The target is a phage protein.

Target sequence: MGIIVNLQEIIEGMDMQFEGTNTYLNRKTGEIISISEEDLRAAEDDDTFEHLPEWHQEAMKVAIDVIENYGDYNRLPTNYDINEYEMMEDFCFTIIDERSKNMLLNAIQGRGAFRRFKDHIYRLGIEKKWYAFREGRYKEIAIDWCKNHNIHWIE

Starting binder sequence: MRTYFEVHQDIIRVIMRIHRRIRQAGGARGFSPEALKEYIGLIIKLIELIIEQIEVLIEEAKR

This is the structural model for those sequences.
Amino acid sequence: MGIIVNLQEIIEGMDMQFEGTNTYLNRKTGEIISISEEDLRAAEDDDTFEHLPEWHQEAMKVAIDVIENYGDYNRLPTNYDINEYEMMEDFCFTIIDERSKNMLLNAIQGRGAFRRFKDHIYRLGIEKKWYAFREGRYKEIAIDWCKNHNIHWIE
Amino acid sequence: MRTYFEVHQDIIRVIMRIHRRIRQAGGARGFSPEALKEYIGLIIKLIELIIEQIEVLIEEAKR
């Protein structure tokens, strides 16, 4: 029996990813942690860090632990595992009214797709349906990730 | 006194939760009264954590 995680915490970490950081589940503590890519690179390169401010030395010790004990950590699903464009497209195909479906499918073509999509679902009055659909897809990804890593979860 | 790293991780987690609540509501204007109360509570918690982090940095600078 491994750790038990709150699925909502996994989803929260998936839904917002900070540029230049990696987010992990610590399998020993059940904590979600975020570590800068620069600190991880420095830890891999065996750089010294005693010249850094104390707060940065603290962060480097954790980065070193992640590198040296990588089996204790699982990286959360990344933007490559979460295809939001595909989610928008899949949602469009759930729409029964053909005119609305085609308007949305056209709206998501090219640059600015996310903004135009959100404008159209607002005008069509289907925002609640979209966010429920999106929530379901994020939950599916999180559950699949837990299964693939032998992580038990509660909801 | 918690370390800078520990406080920083809590700040990140609260930001992630705030972001999620905004997404679930479809934007800040989409909050129900109950969701708005929770959102405000998270903002207050974030401010408290930022103050705690500043205190930690000040104590480290005194050394």

Every structure and outcome here is a computed prediction, not a lab measurement.

Honestly, the binder mutant Q9→F + R21→K + E60→N looked like a big step backward in predicted binding. In the starting binder, Q9 had hydrogen-bonded to the backbone of target S34, R21 had formed a salt bridge with target E12, and E60 had sat near the target's acidic E54 and E58. The mutant could not be placed reliably on the target, so no single mutation could be blamed.

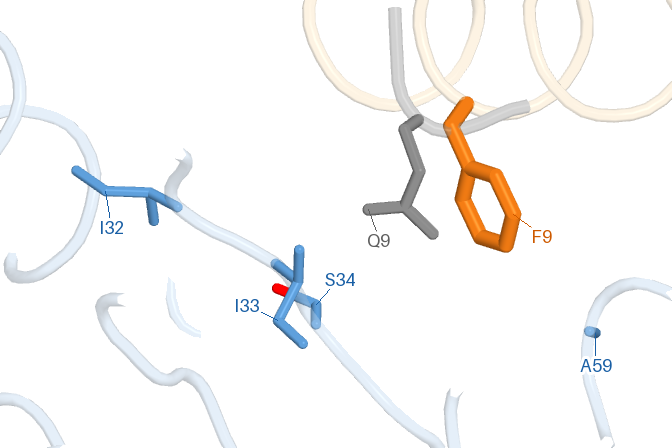
Q9→F beside target I32, I33, S34 and A59, with the old side chain gray, the new one orange and target residues blue. In every panel, a dashed line is a polar contact in that particular model; the text follows the consensus of the predictions, so the two can differ.

For T3→R + I12→N + R23→K, expected binding was far weaker than the starting design's. Binder I12 had rested against target F18 and S34, and the mutant found no convincing fit. A small polar asparagine may be a poor partner for that aromatic ring, though the other mutations could have contributed.

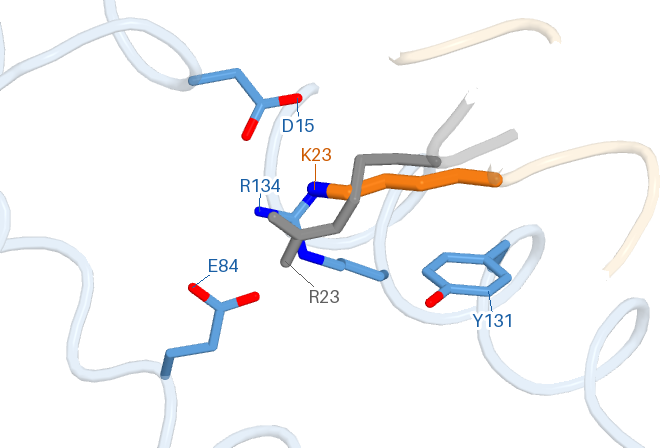
R23→K near target D15, E84, Y131 and R134.

The short version for R17→G + E60→N + R63→Y: much worse predicted binding. Binder R17 and R63 had formed salt bridges with target E12 and E54, respectively, and neither replacement carries a charge. Glycine also tends to loosen helices, another possible reason why the mutant's placement was uncertain.

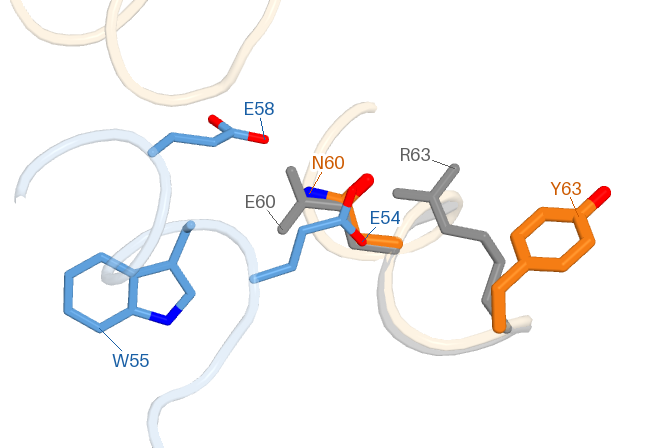
E60→N and R63→Y, overlaid on the earlier pose, near target E54, W55 and E58.

The computed change in binding for Q9→N was a large decrease. Binder Q9 had lain against target I33 while bonding to the backbone of target S34, and the mutant had no dependable pose. Asparagine offers the same amide on a chain one carbon shorter, which suggests that reach mattered along this target strand.

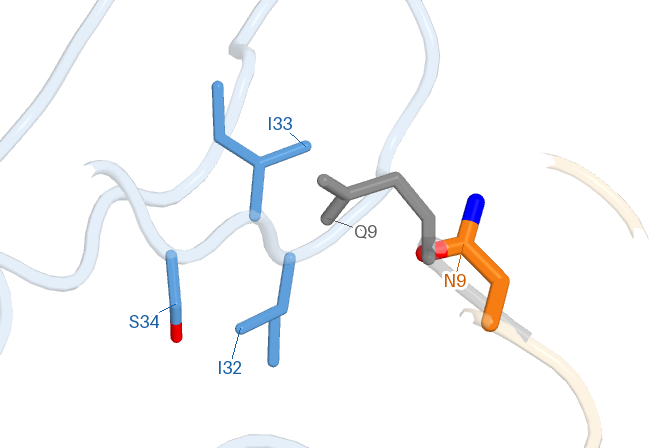
Q9→N beside target I32, I33 and S34.

With R23→Q in place, predicted binding rose sharply. R23, on the binder's first helix, had put a positive charge near the target's positive K118 and R134. Neutral glutamine hydrogen-bonded to that R134 instead, and binder R17 gained a salt bridge with target E9. Relief from repulsion was the likely benefit, and this mutant became the working design.

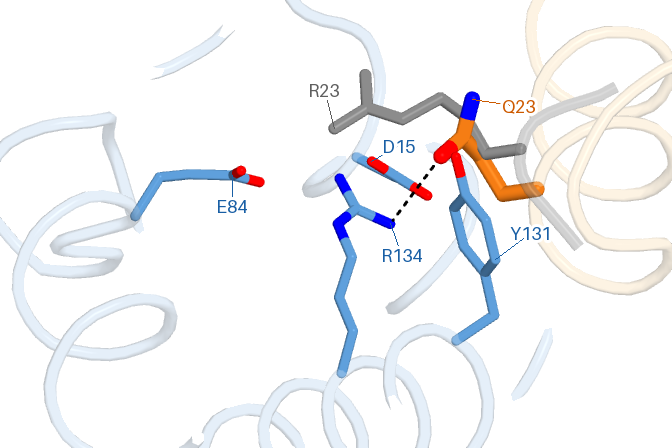
R23→Q near target D15, E84, Y131 and R134.

Following I12→T + M16→Q + Q23→V, modelled binding was greatly reduced. Binder T12 still touched target F18 but no longer S34. Binder M16 had nestled against target E12, G13 and F18, whereas glutamine kept only E12 and added a hydrogen bond to the backbone of the target's own M16. Binder V23 traded the bond to target R134 for contact with target Y131. Thinner packing around target F18 may have been the main cost.

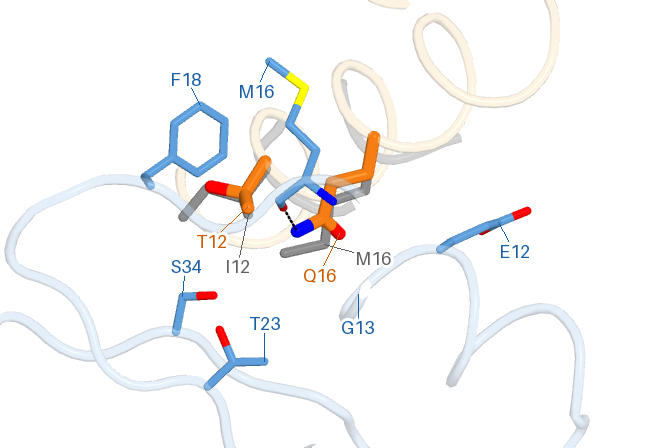
M16→Q and I12→T among target E12, G13, M16, F18, T23 and S34.

The G26→R + R29→G + E60→Q mutant honestly looked like an improvement in the prediction. Binder R26 leaned on target Y131, which glycine had only grazed, while loop position 29 stayed peripheral. On the second helix, binder Q60 replaced a repulsion from target E54 and E58 with a hydrogen bond to E58. Either new contact could explain the gain, which came despite binder Q23 losing its bond to target R134. All three mutations joined the working design.

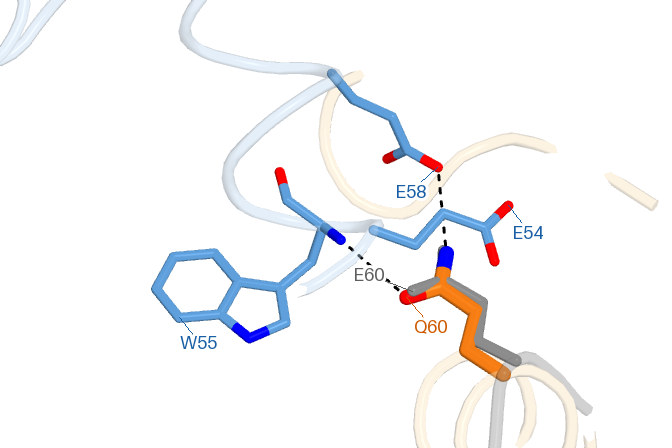
E60→Q beside target E54, W55 and E58.

For R20→S + R21→L + A28→S, expected binding was on par with the working design's, so the mutations were not kept. Binder S20 gave up salt bridges to target D15 and E135 and hydrogen-bonded to target Q8, while binder L21 lost the bridge to target E12. Position 28 stayed marginal. Removing the arginine near target R134 may have offset the losses.

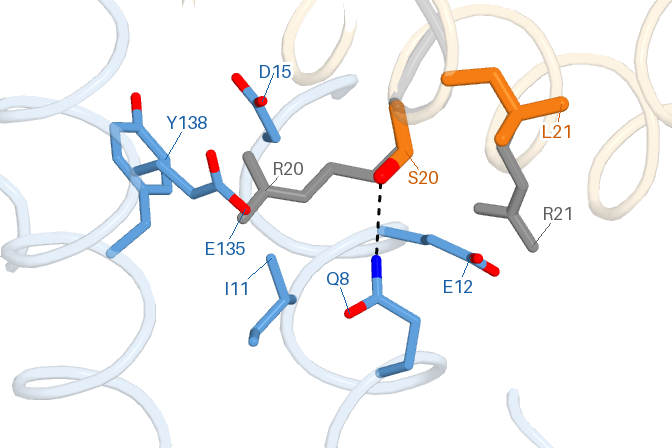
R20→S and R21→L near target Q8, I11, E12, D15 and E135.

In short, Q9→L + I12→N + R17→N was predicted to bind far worse, with no trustworthy arrangement of the complex. Leucine's side chain could not supply binder Q9's hydrogen bond, and asparagine could not replace binder R17's salt bridges to target E9 and E12. Position 12 also lost its hydrophobic bulk, so there were several plausible causes.

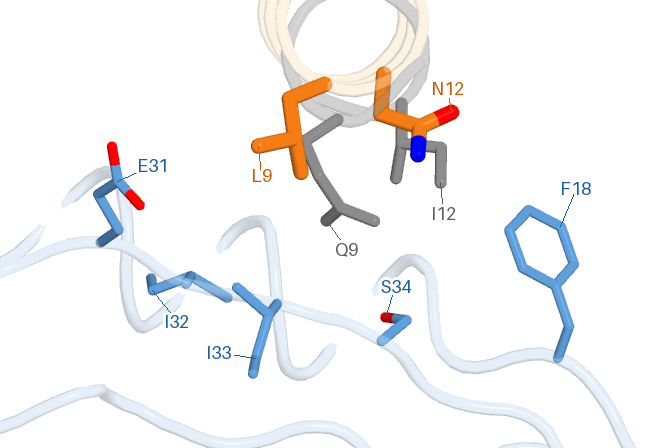
Q9→L and I12→N near target F18, E31, I32, I33 and S34.

The predicted effect of H19→T + G29→Y + R63→K was a steep drop in binding. Binder H19 had touched target D15 and M16 and bonded to the D15 backbone, but threonine made no lasting contact. Neither did binder Y29, while K63 preserved the salt bridge to target E54. Binder I15 also came away from target M16 and F18, hinting that the histidine had helped seat this stretch of helix.

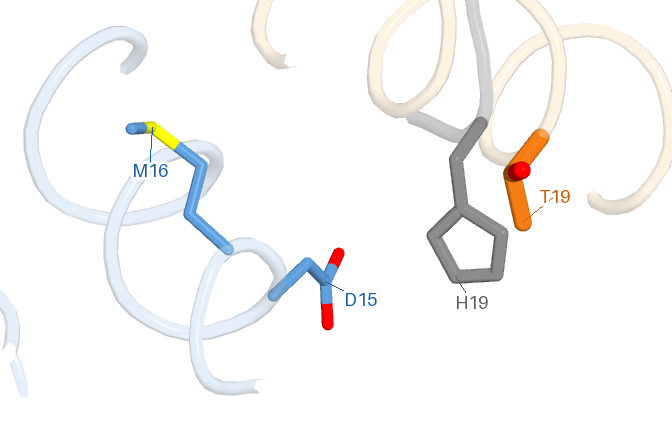
H19→T beside target D15 and M16.

With V14→T in place, computed binding stayed about level. Neither side chain at this first-helix position engaged the target consistently, which probably explains the tolerance. The working design kept valine.

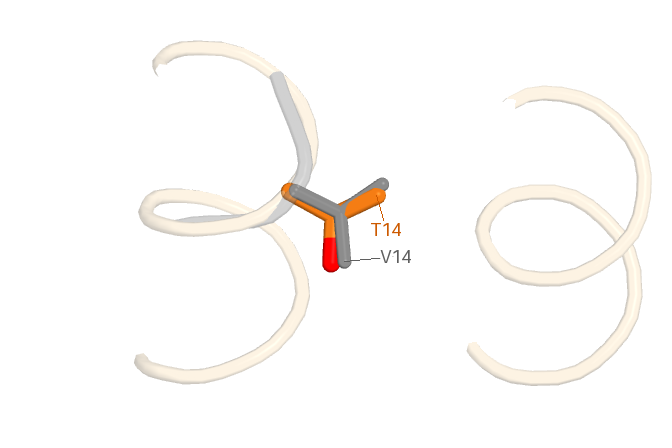
V14→T, with no target residue close enough to draw.

Following E59→D, predicted binding was essentially unaltered, and the working design stood. The mutation shortened an acidic side chain on the binder's second helix that had no regular target partner before or after.

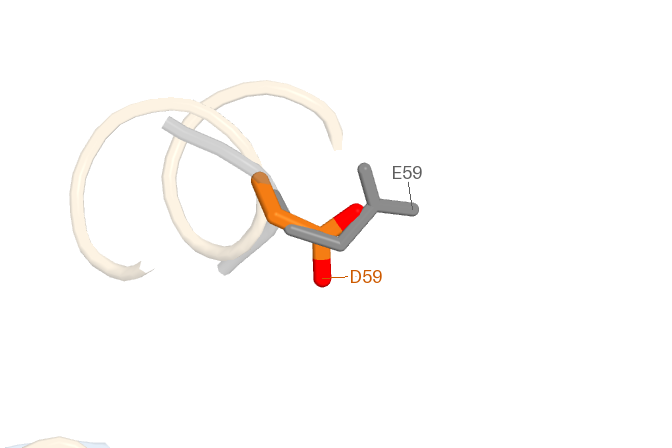
E59→D, with no target residue within drawing range.

Frankly, F5→V + R17→K + R26→K looked like a wash in the prediction, and it was not carried forward. Binder V5 lost phenylalanine's contact with target I35 but still met target A59 and V62. Binder K17 kept the salt bridge to target E12, though not E9, and K26 still lay against target Y131. Each replacement apparently preserved enough of the original chemistry.

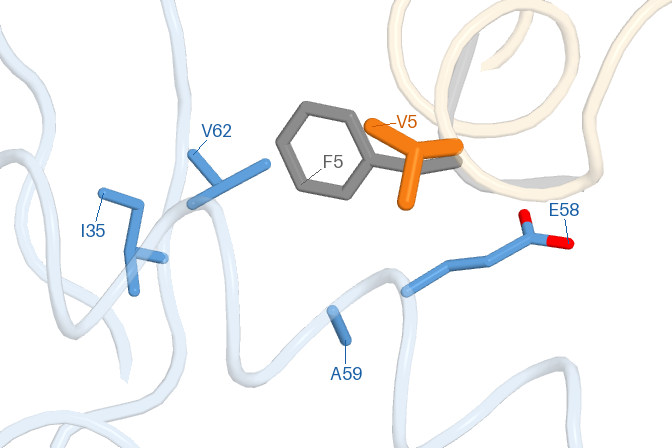
F5→V among target I35, E58, A59 and V62.

For Y4→I + Q9→M + R20→M, expected binding was much weaker than the working design's. All three new side chains touched the target, but polar links disappeared: binder position 4's backbone hydrogen bond to target E58, position 9's bond to target S34, and position 20's salt bridges. Binder L57 also left target W55. Given the Q9→N result, losing the glutamine was a reasonable suspect.

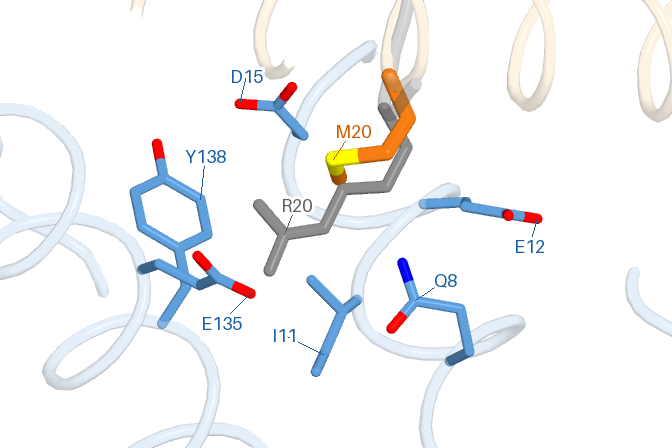
R20→M near target Q8, I11, E12, D15 and E135.

The short version for R13→E + I15→L + Q23→M: far poorer predicted binding, and no clear docking position. Binder R13 had bonded to the backbone of target I32, I15 had covered target M16 and F18, and Q23 had made only glancing contact. Reversing a charge opposite an acidic target surface may have hurt, but that mutation was not tried alone.

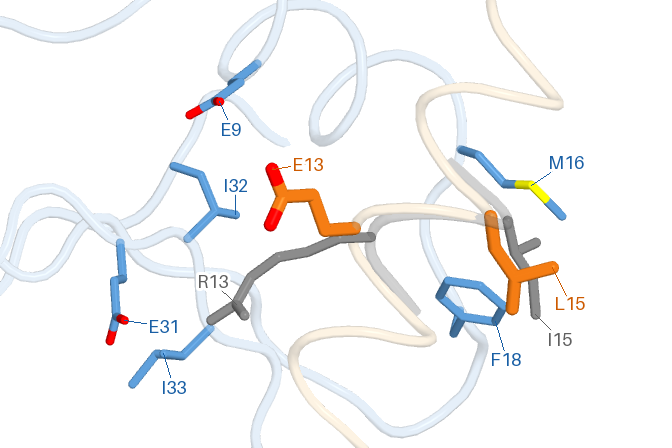
I15→L and R13→E, overlaid on the earlier pose, near target E9, M16, F18, E31 and I32.

For I15→F + Q24→R + A28→D, the computed change in binding was a decrease. Although larger, binder F15 only brushed target M16 and F18, suggesting that isoleucine's shape suited the patch better. Binder position 24 switched its hydrogen bond from target E135 to Q8, and binder D28 found no steady partner.

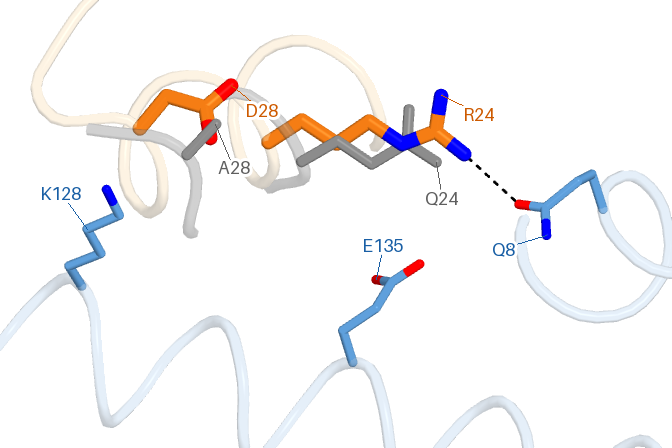
Q24→R and A28→D near target Q8, K128 and E135.

With A28→V in place, modelled binding held roughly steady. Both side chains merely skimmed target K128, so the added bulk seemed to have little to grip. Alanine stayed.

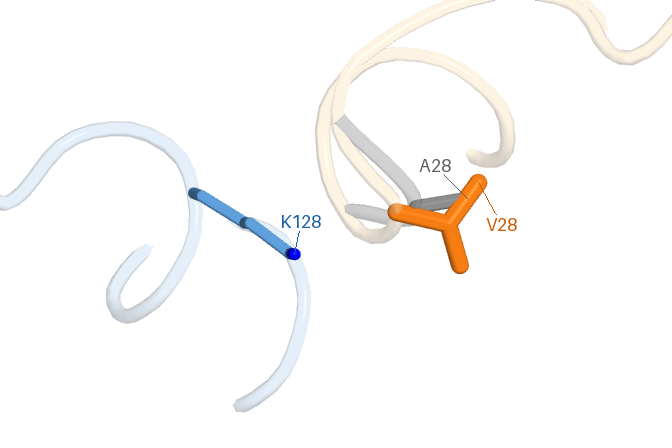
A28→V beside target K128.

Following I12→R + R20→S + E59→D, predicted binding was enhanced. Binder R12 kept isoleucine's contacts with target F18 and S34, plausibly through its long hydrocarbon stem. Binder S20 lost two salt bridges but escaped the repulsion from target R134, while D59 stayed out of contact. Nearby, binder M16 added contacts with target M16 and I32, and binder H19 shifted its hydrogen bond from the backbone of target D15 to its side chain. The helix may have seated more closely, though no single mutation could claim the credit. All three entered the working design.

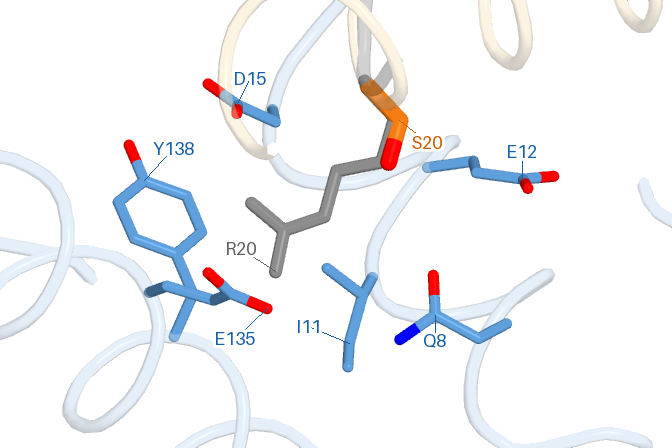
R20→S near target Q8, I11, E12, D15 and E135.

Honestly, R17→L + R21→S + R63→K looked like a major setback for predicted binding. The mutant lacked a credible pose, and it had lost both binder arginines that paired with target E12, one of which also reached E9. Lysine at binder position 63 had previously kept its salt bridge, so the two neutral replacements seemed the likelier cause.

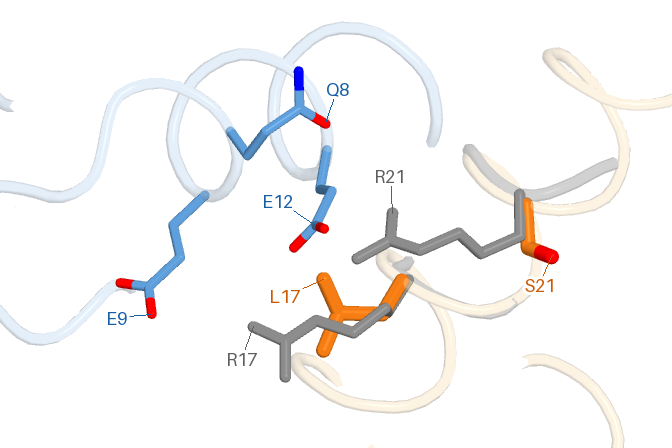
R17→L and R21→S, overlaid on the earlier pose, near target Q8, E9 and E12.

The best design overall carried I12→R + R20→S + R23→Q + G26→R + R29→G + E59→D + E60→Q. It was predicted to bind far better than the start, with a confidently modelled interface.

Final binder sequence: MRTYFEVHQDIRRVIMRIHSRIQQARGAGGFSPEALKEYIGLIIKLIELIIEQIEVLIDQAKR

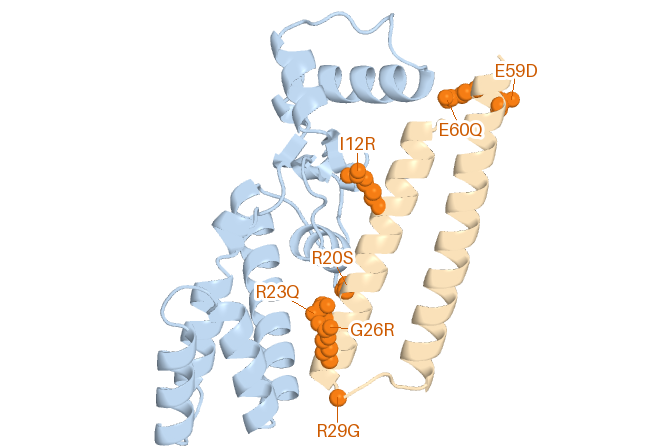
The final complex, with the target pale blue, the binder pale orange and side chains that differ from the start as orange spheres.

The predictions favor a binder whose first helix carries most of the interface. Around target M16 and F18, that means isoleucine at binder position 15, methionine at 16 and a substantial side chain at 12, either isoleucine or arginine, with histidine at 19 reaching target D15. Mutants with small polar residues at 12 or 19 fared badly, though always alongside other mutations. Glutamine at 9, bonding to the backbone of target S34, is the clearest preference, since even asparagine was a poor substitute. Binder Y4 and L57 cover target W55, and position 5 appears to accept phenylalanine or valine against target A59 and V62.

The favored charge depends on the neighborhood. Positive residues at binder positions 17 and 63 suit the target's E12 and E54, respectively, and R13 is worth retaining, while the salt bridge from 21 seems dispensable. Arginine or lysine at 26 can lie against target Y131, and serine is enough at 20. The predictions argue against stripping the charge from 17 and against setting like charges face to face. Neutral glutamine is favored at binder position 23, near target K118 and R134, and more tentatively at 60, beside target E54 and E58.